Client: The target is an HTH cro/C1-type domain-containing protein from Streptomyces.

Target sequence: MHEDWGLLATEIKSARKARSMTQKELAAAADIGFSTLQRLEAGAPFTTWPPSLDRVARVFGWTPESPRLILAGGKPVFADVRSGEPVGRSRDLPARVEQALAEGDLVDTEVLELPGGLNVVVVGRAVGPRSAEERAELADALQEWARAQRKLKGLADEA

Starting nanobody, numbered sequentially along the chain: QVQLVESGGGLVQAGGSLRLSCAASGRILSLLNMAWFRQAPGKEREFVAAVYRNGGTFYADSVKGRFTISRDNAKNTVFLQMNSLKPEDTAVYYCAATGLFFSIRRPEYYPYWGQGTQVTVSS

The predicted pose of the binder on its target:
Amino acid sequence: MHEDWGLLATEIKSARKARSMTQKELAAAADIGFSTLQRLEAGAPFTTWPPSLDRVARVFGWTPESPRLILAGGKPVFADVRSGEPVGRSRDLPARVEQALAEGDLVDTEVLELPGGLNVVVVGRAVGPRSAEERAELADALQEWARAQRKLKGLADEA
Amino acid sequence: QVQLVESGGGLVQAGGSLRLSCAASGRILSLLNMAWFRQAPGKEREFVAAVYRNGGTFYADSVKGRFTISRDNAKNTVFLQMNSLKPEDTAVYYCAATGLFFSIRRPEYYPYWGQGTQVTVSS
């Protein structure tokens, strides 16, 4: 049995770069030591499971099992924000919405409270892109999204 | 629908201390990453410090060791303790908030901003 710490390092680095984060920023976001993150991204093996991996996974919206799956040669599995127990009841959301909630790196979570008691829940997930060009496009899109949120805040204040 | 109001600015001599506060309303602070930015006359707005919703902190190199950011979720307030102040710290200080999990240092990723509070450090 072989643990691929190099693959885990690659997946962590790729997810971090997709968010335009430095290593110091990711360590702060995950509330872990900078040297621990450097070791993770260098592919250093750990003899005991580091709790910091669970915290890093949470920043990316991965399941807690994802780091172990990657060590075994697999891909990260994304945490379903609506993950519930399988029950005999049908789901209330269209399939496209359920897929968008379950796939990709978590990049935004918001609740926008609008007039009239309307709450808008925002879950932003970044699917797919790993190239530098694709990361730049995502960064631009999120800047536009932040501007749109400021406009939404202005509309709520007018009510 | 986040409203941010800064307070605690003022005039202080070099070497002195100030504590800025940012009161948040309309949304639970524990759901947001919070940051302080500052802007001196004639300069671009620059990052000072951030506290993530899980409690992790991040500082600009120019303030590391002198400034401390903290949050009090019960009071829905974020603080910036500024010690060993220098004339170079003179600026309008802005509180900002975002739900985005992206580069914390870039003001472009913050949808919510306060009005700012003036800090002046005399030599």

Consultant: Every structure and binding effect discussed here is computed, not measured.

Client: The first candidate mutates the binder's serine 103 to arginine and arginine 105 to valine. In CDR3, Ser103 hydrogen-bonds to target Arg19 and Glu25 and rests against Ser20, while Arg105 forms a salt bridge with Glu25. Does this make a better binder?

Consultant: No, a worse one is predicted, with no reliable placement on the target. Arginine may overcrowd serine's snug site. The starting design remains the reference.

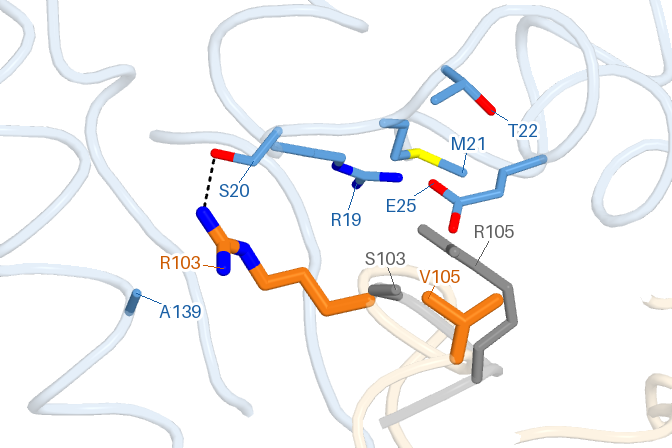
Serine 103 to arginine and arginine 105 to valine near target Arg19, Ser20 and Glu25, with old side chains gray, new ones orange and target residues blue. The close-ups each come from a single predicted structure, whose polar contacts are dashed; some don't hold up in repeat predictions, and the text doesn't count them.

Client: Is the binder improved by phenylalanine 101 to valine and phenylalanine 102 to tryptophan? In CDR3, Phe101 grazes target Arg19, and Phe102 lies against Arg19 and Leu142.

Consultant: It appears not; predicted binding worsens and the docking becomes uncertain. Valine may fill too little space, or tryptophan too much.

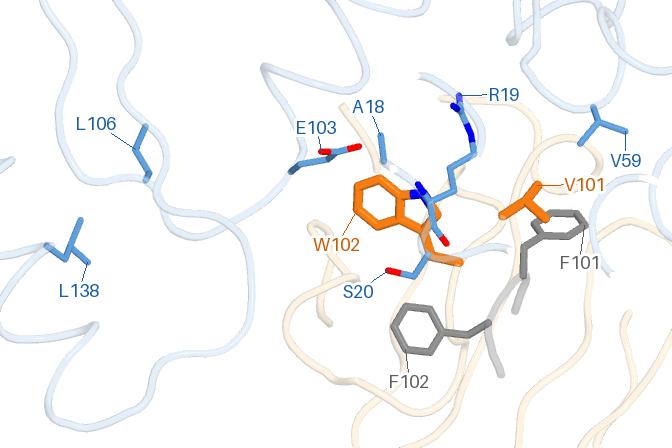
Phenylalanine 101 to valine and phenylalanine 102 to tryptophan near target Arg19 and Val59.

Client: Are tyrosine 52 to lysine and phenylalanine 101 to tryptophan likely to be harmful? Tyr52, in CDR2, hydrogen-bonds to the target's Glu25 backbone and covers Ala28 and Ala29; Phe101 brushes Arg19.

Consultant: Yes, likely very harmful: no dependable complex is predicted. Lysine probably covers alanines poorly, and tryptophan may be oversized.

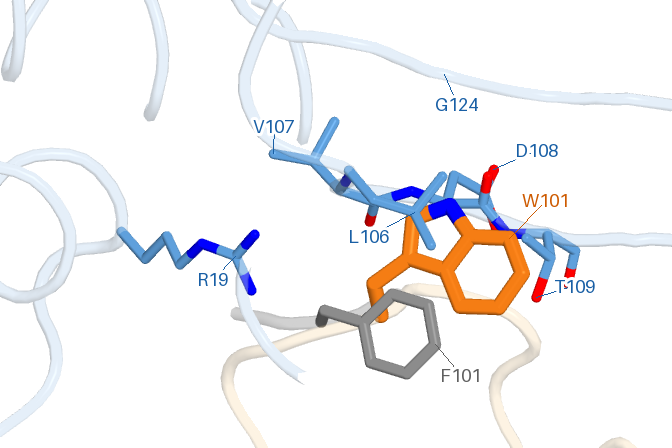
Phenylalanine 101 to tryptophan, overlaid on the earlier pose, near target Arg19 and Val107.

Client: Do tyrosine 52 to valine and tyrosine 112 to asparagine sacrifice binding strength? Besides Tyr52's contacts, this involves CDR3's Tyr112, which leans on target Lys153.

Consultant: Yes, predicted strength is sacrificed, and the binder's position is unresolved. Removing both rings plausibly costs contact surface.

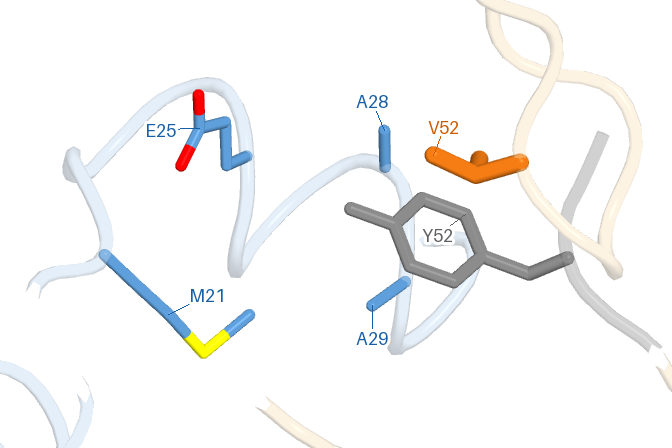
Tyrosine 52 to valine near target Glu25, Ala28 and Ala29.

Client: Do leucine 32 to valine and serine 103 to threonine weaken or strengthen binding? Leu32, in CDR1, makes no lasting contact; Ser103 meets target Arg19, Ser20 and Glu25.

Consultant: Neither; predicted binding is steady, and the reference stays. Thr103 keeps serine's contacts, probably because it too is small and carries a hydroxyl. Binder Leu100 gains contact with target Leu142, and binder Tyr112 a hydrogen bond to Gln149, without evident benefit.

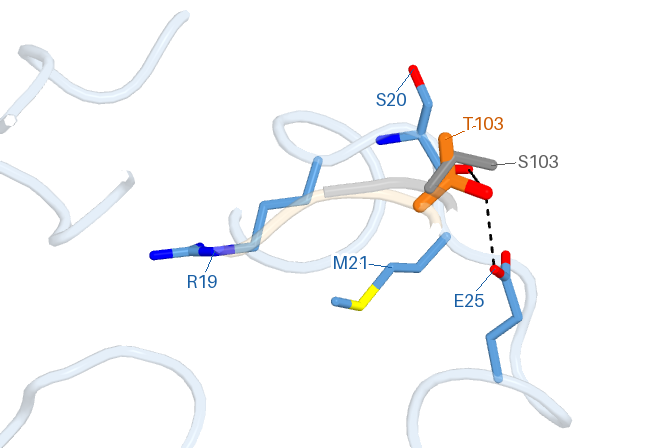
Serine 103 to threonine near target Arg19, Ser20 and Glu25.

Client: Do tyrosine 52 to alanine and glycine 56 to alanine make a better binder? Both sit in CDR2, Tyr52 over target Ala28 and Ala29, Gly56 just reaching Ala28.

Consultant: No, a worse one is predicted, without a trustworthy pose. Alanine at 52 probably leaves that helical patch uncovered.

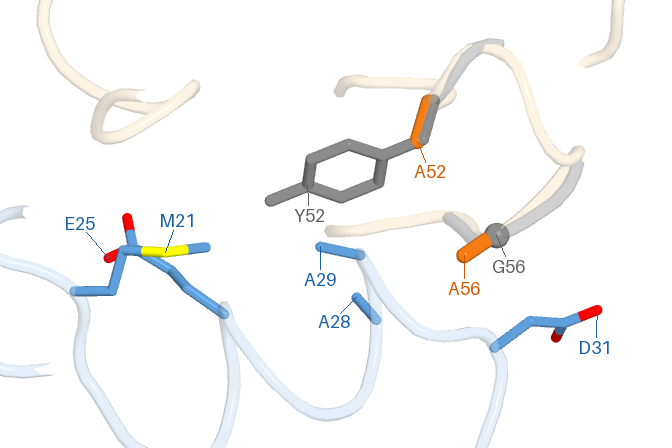
Tyrosine 52 to alanine and glycine 56 to alanine, overlaid on the earlier pose, near target Ala28 and Ala29.

Client: Is it improved by glycine 56 to leucine and isoleucine 104 to lysine? Gly56 skims target Ala28; CDR3's Ile104 rests on Glu25 and bonds to it through its own backbone.

Consultant: It appears not; modelled binding worsens and no clear arrangement emerges. Lysine might seem to suit glutamate, but a long, flexible side chain may support this loop poorly. Leucine could also be responsible.

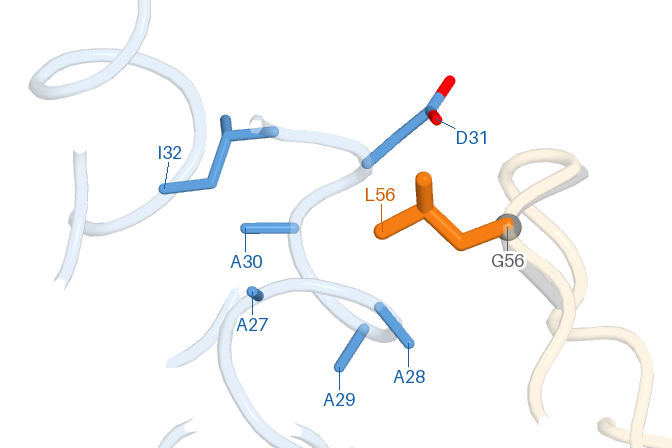
Glycine 56 to leucine, overlaid on the earlier pose, near target Ala28 and Asp31.

Client: Is tyrosine 52 to alanine with tyrosine 109 to lysine likely to be harmful? Tyr52 covers the target's alanines, and CDR3's Tyr109 lies against Leu142 and Gln143.

Consultant: Yes, likely harmful, with an ambiguous predicted pose. Both rings disappear, and a charge beside target Leu142 may be unwelcome.

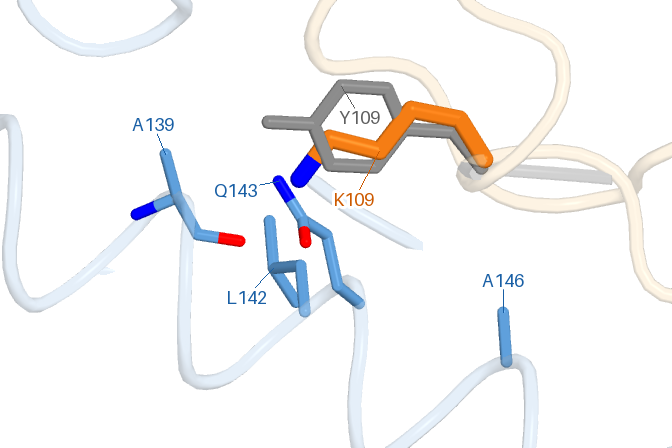
Tyrosine 109 to lysine, overlaid on the earlier pose, near target Leu142 and Gln143.

Client: Do phenylalanine 58 to glutamate and phenylalanine 102 to leucine sacrifice strength? CDR2's Phe58 spans target Lys24, Glu25 and Ala28; Phe102 contacts Arg19 and Leu142.

Consultant: Yes, a great deal in the prediction, which finds no convincing fit. Target Glu25 could repel the new glutamate, and leucine lacks a flat face for Arg19.

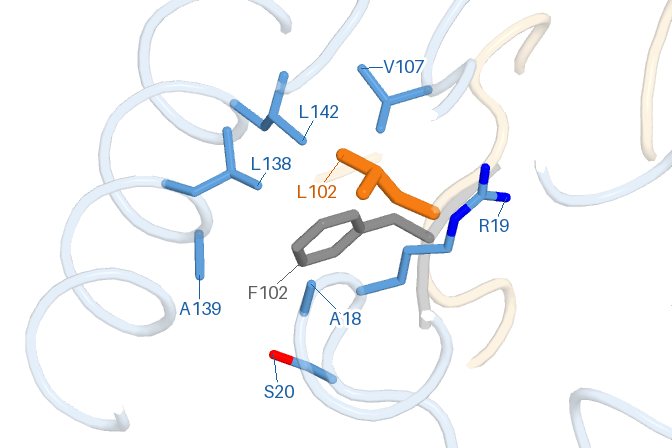
Phenylalanine 102 to leucine, overlaid on the earlier pose, near target Arg19 and Leu142.

Client: Do tyrosine 110 to aspartate and tyrosine 112 to phenylalanine weaken or strengthen binding? In CDR3, Tyr110 lightly meets target Arg150, and Tyr112 contacts Lys153.

Consultant: They weaken predicted binding sharply, leaving the docking in doubt. These modest contacts don't explain such a loss; perhaps Tyr110 supports the loop's shape.

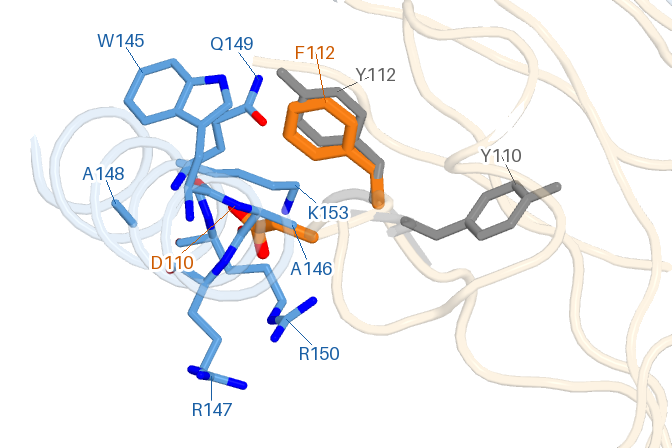
Tyrosine 110 to aspartate and tyrosine 112 to phenylalanine, overlaid on the earlier pose, near target Arg150 and Lys153.

Client: Do isoleucine 104 to valine and glutamate 108 to glutamine make a better binder? Ile104 contacts target Glu25, and Glu108, also in CDR3, presses against Gln143.

Consultant: Yes, they are predicted to, and this candidate becomes the reference. The binder shifts, Val104 keeps the backbone bond to target Glu25, and Gln108 only brushes Gln143. Those contacts don't explain the gain; a trimmer side chain or the lost charge may allow better seating.

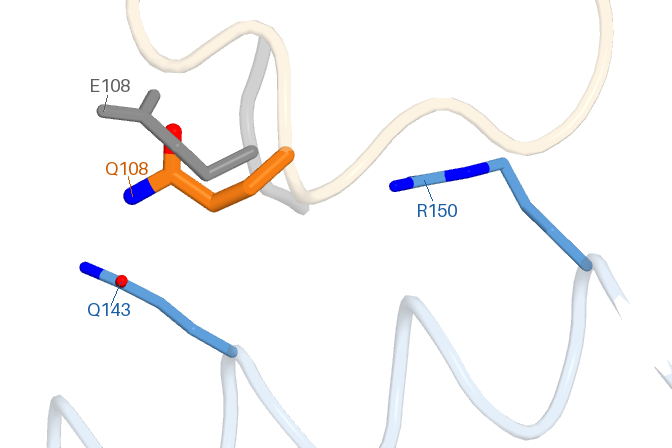
Glutamate 108 to glutamine near target Gln143 and Arg150.

Client: Is that binder improved by tyrosine 52 to methionine and glutamine 108 to asparagine? Tyr52 still contacts target Glu25, Ala28 and Ala29, and Gln108 grazes Gln143.

Consultant: It appears not; predicted binding worsens greatly, with no settled pose. Every replacement of Tyr52 has accompanied a loss, suggesting its ring matters, though none comes alone.

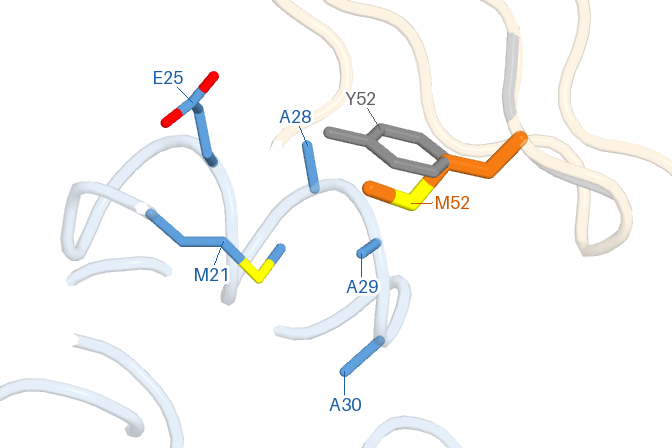
Tyrosine 52 to methionine, overlaid on the earlier pose, near target Glu25, Ala28 and Ala29.

Client: Are leucine 100 to glutamine and tyrosine 112 to serine likely to be harmful? Neither CDR3 residue touches the target consistently in this reference.

Consultant: Yes, likely harmful, and the modelled placement becomes unreliable. Direct contacts offer no explanation; these residues may brace the loop.

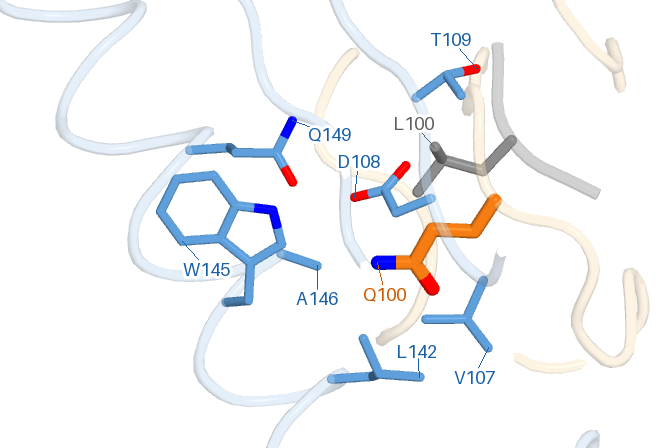
Leucine 100 to glutamine near target Asp108 and Leu142.

Client: Do glutamine 108 to glutamate and tyrosine 109 to phenylalanine sacrifice strength? Gln108 skims target Gln143; Tyr109 now hydrogen-bonds to Ser20 and lies against it and Leu142.

Consultant: Yes, predicted strength drops. The binder moves, putting Glu108 against target Leu155, while Phe109 only grazes Ser20, Leu152, Leu155 and Ala156. The restored charge or the missing hydroxyl could be responsible.

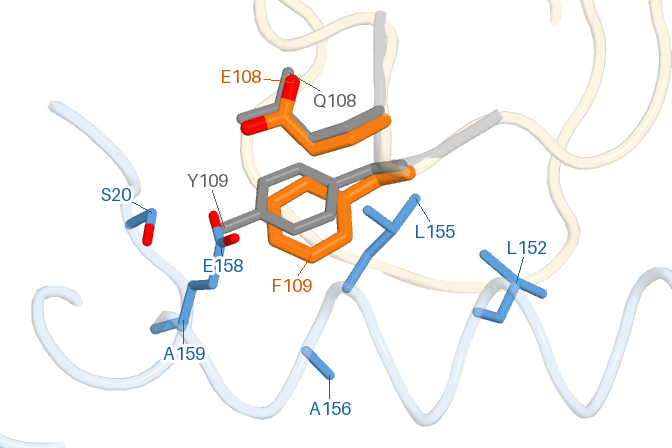
Glutamine 108 to glutamate and tyrosine 109 to phenylalanine, with the old binder overlaid on the new pose, near target Ser20 and Leu155.

Client: Does pairing tyrosine 109 to phenylalanine with glycine 56 to asparagine weaken or strengthen binding? Tyr109 contacts target Ser20 and Leu142, and Gly56 just reaches Ala28.

Consultant: It strengthens predicted binding, and both mutations enter the reference. In a shifted pose, Asn56 rests on target Ala28 and hydrogen-bonds to its backbone and to Asp31. Binder Asn54 also bonds to that backbone, and Phe109 sits against target Ser20. Asparagine's amide plausibly suits this polar helix end, and the hydroxyl at 109 seems dispensable here.

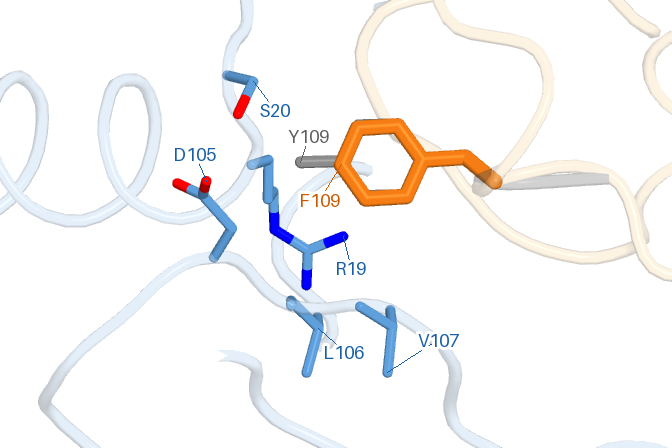
Tyrosine 109 to phenylalanine, with the old binder overlaid on the new pose, near target Arg19 and Ser20.

Client: Do phenylalanine 101 to tyrosine and arginine 105 to tyrosine make a better binder? Phe101 now bonds through its backbone to target Arg19 and contacts Ala29 and Val59; Arg105 has its salt bridge with Glu25.

Consultant: Yes, a far better one is predicted, and it becomes the reference. The pose adjusts, with Tyr101 keeping those contacts and adding target Met21, and Tyr105 lying against Glu25. Binder Phe58 gains contact with target Ala28, while binder Val104 stops resting on Glu25. Broader aromatic coverage may outweigh the salt bridge, though neither mutation can be credited alone.

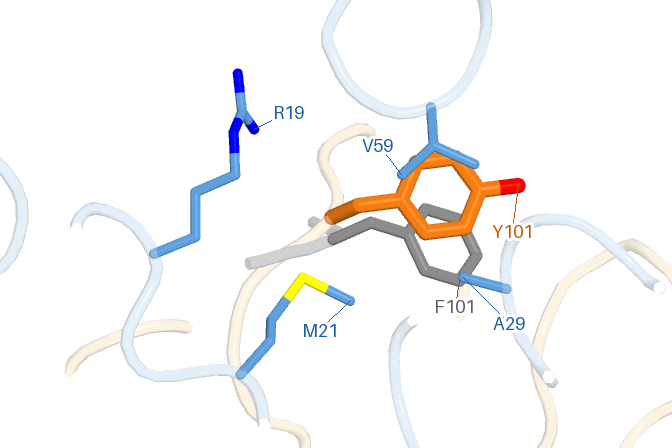
Phenylalanine 101 to tyrosine near target Arg19, Met21, Ala29 and Val59.

Client: Is it improved by tyrosine 101 to threonine and valine 104 to leucine? Tyr101 meets target Arg19, Met21, Ala29 and Val59; Val104's backbone bonds to Glu25.

Consultant: It appears not; predicted binding worsens markedly. Leu104 keeps its backbone bond, but Thr101 retains only target Val59, probably being too short to fill the site.

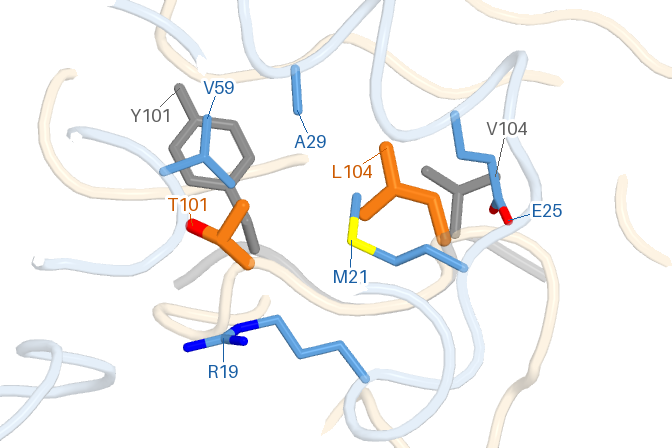
Tyrosine 101 to threonine and valine 104 to leucine near target Met21, Glu25 and Val59.

Client: Are valine 104 to alanine and arginine 106 to glutamine likely to be harmful? Val104 bonds to target Glu25, and CDR3's Arg106 brushes Ser20 and Gln143.

Consultant: Yes, likely very harmful in the prediction. Ala104 keeps the bond, Gln106 grazes only target Ser20, and binder Phe58 loses target Lys24 as the pose shifts. These small changes hardly explain the loss; the loop's shape may suffer.

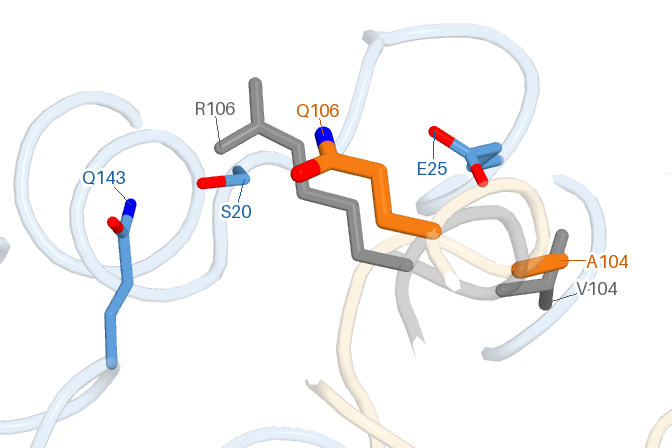
Valine 104 to alanine and arginine 106 to glutamine near target Ser20, Glu25 and Gln143.

Client: Which design is best overall?

Consultant: The reference carrying Asn56, Tyr101, Val104, Tyr105, Gln108 and Phe109. It is predicted to bind far better than the starting design, with a confidently modelled interface.

Final sequence: QVQLVESGGGLVQAGGSLRLSCAASGRILSLLNMAWFRQAPGKEREFVAAVYRNGNTFYADSVKGRFTISRDNAKNTVFLQMNSLKPEDTAVYYCAATGLYFSVYRPQFYPYWGQGTQVTVSS

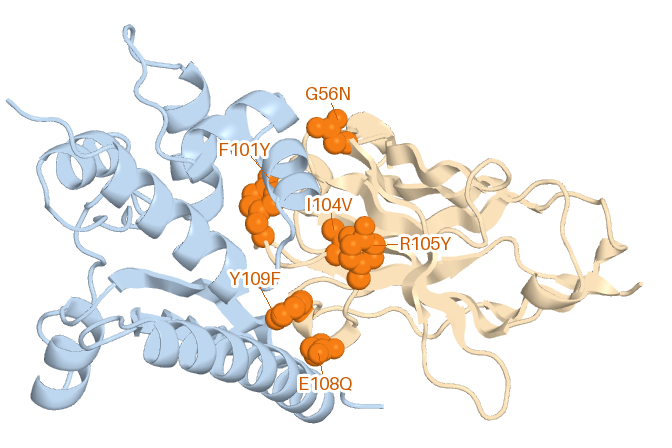
The final complex, with the target pale blue, the binder pale orange and side chains differing from the start as orange spheres.

Client: What does this target want from a binder?

Consultant: The predictions favor aromatic coverage of the target's Arg19 to Asp31 stretch, anchored by hydrogen bonds. In CDR2, that means Tyr52 and Phe58 against the helix bearing target Ala28, with Asn54 and Asn56 bonding to its end.

In CDR3, they favor tyrosine at 101 against target Met21, Ala29 and Val59, phenylalanine at 102 against Arg19 and Leu142, and tyrosine at 105 against Glu25. Position 103 suits a small hydroxyl side chain, 104 a beta-branched one, preferably valine, and 108 neutral glutamine. Binder residues 107 to 113, including rings at 109 and 112, meet the target helix running from Gln143 to Lys153.

They disfavor replacing these rings with small or charged residues, tryptophan at 101 or 102, and disturbing lightly contacting residues such as the binder's Leu100, Arg106 and Tyr110. Because the mutations come in pairs, each individual preference remains an inference.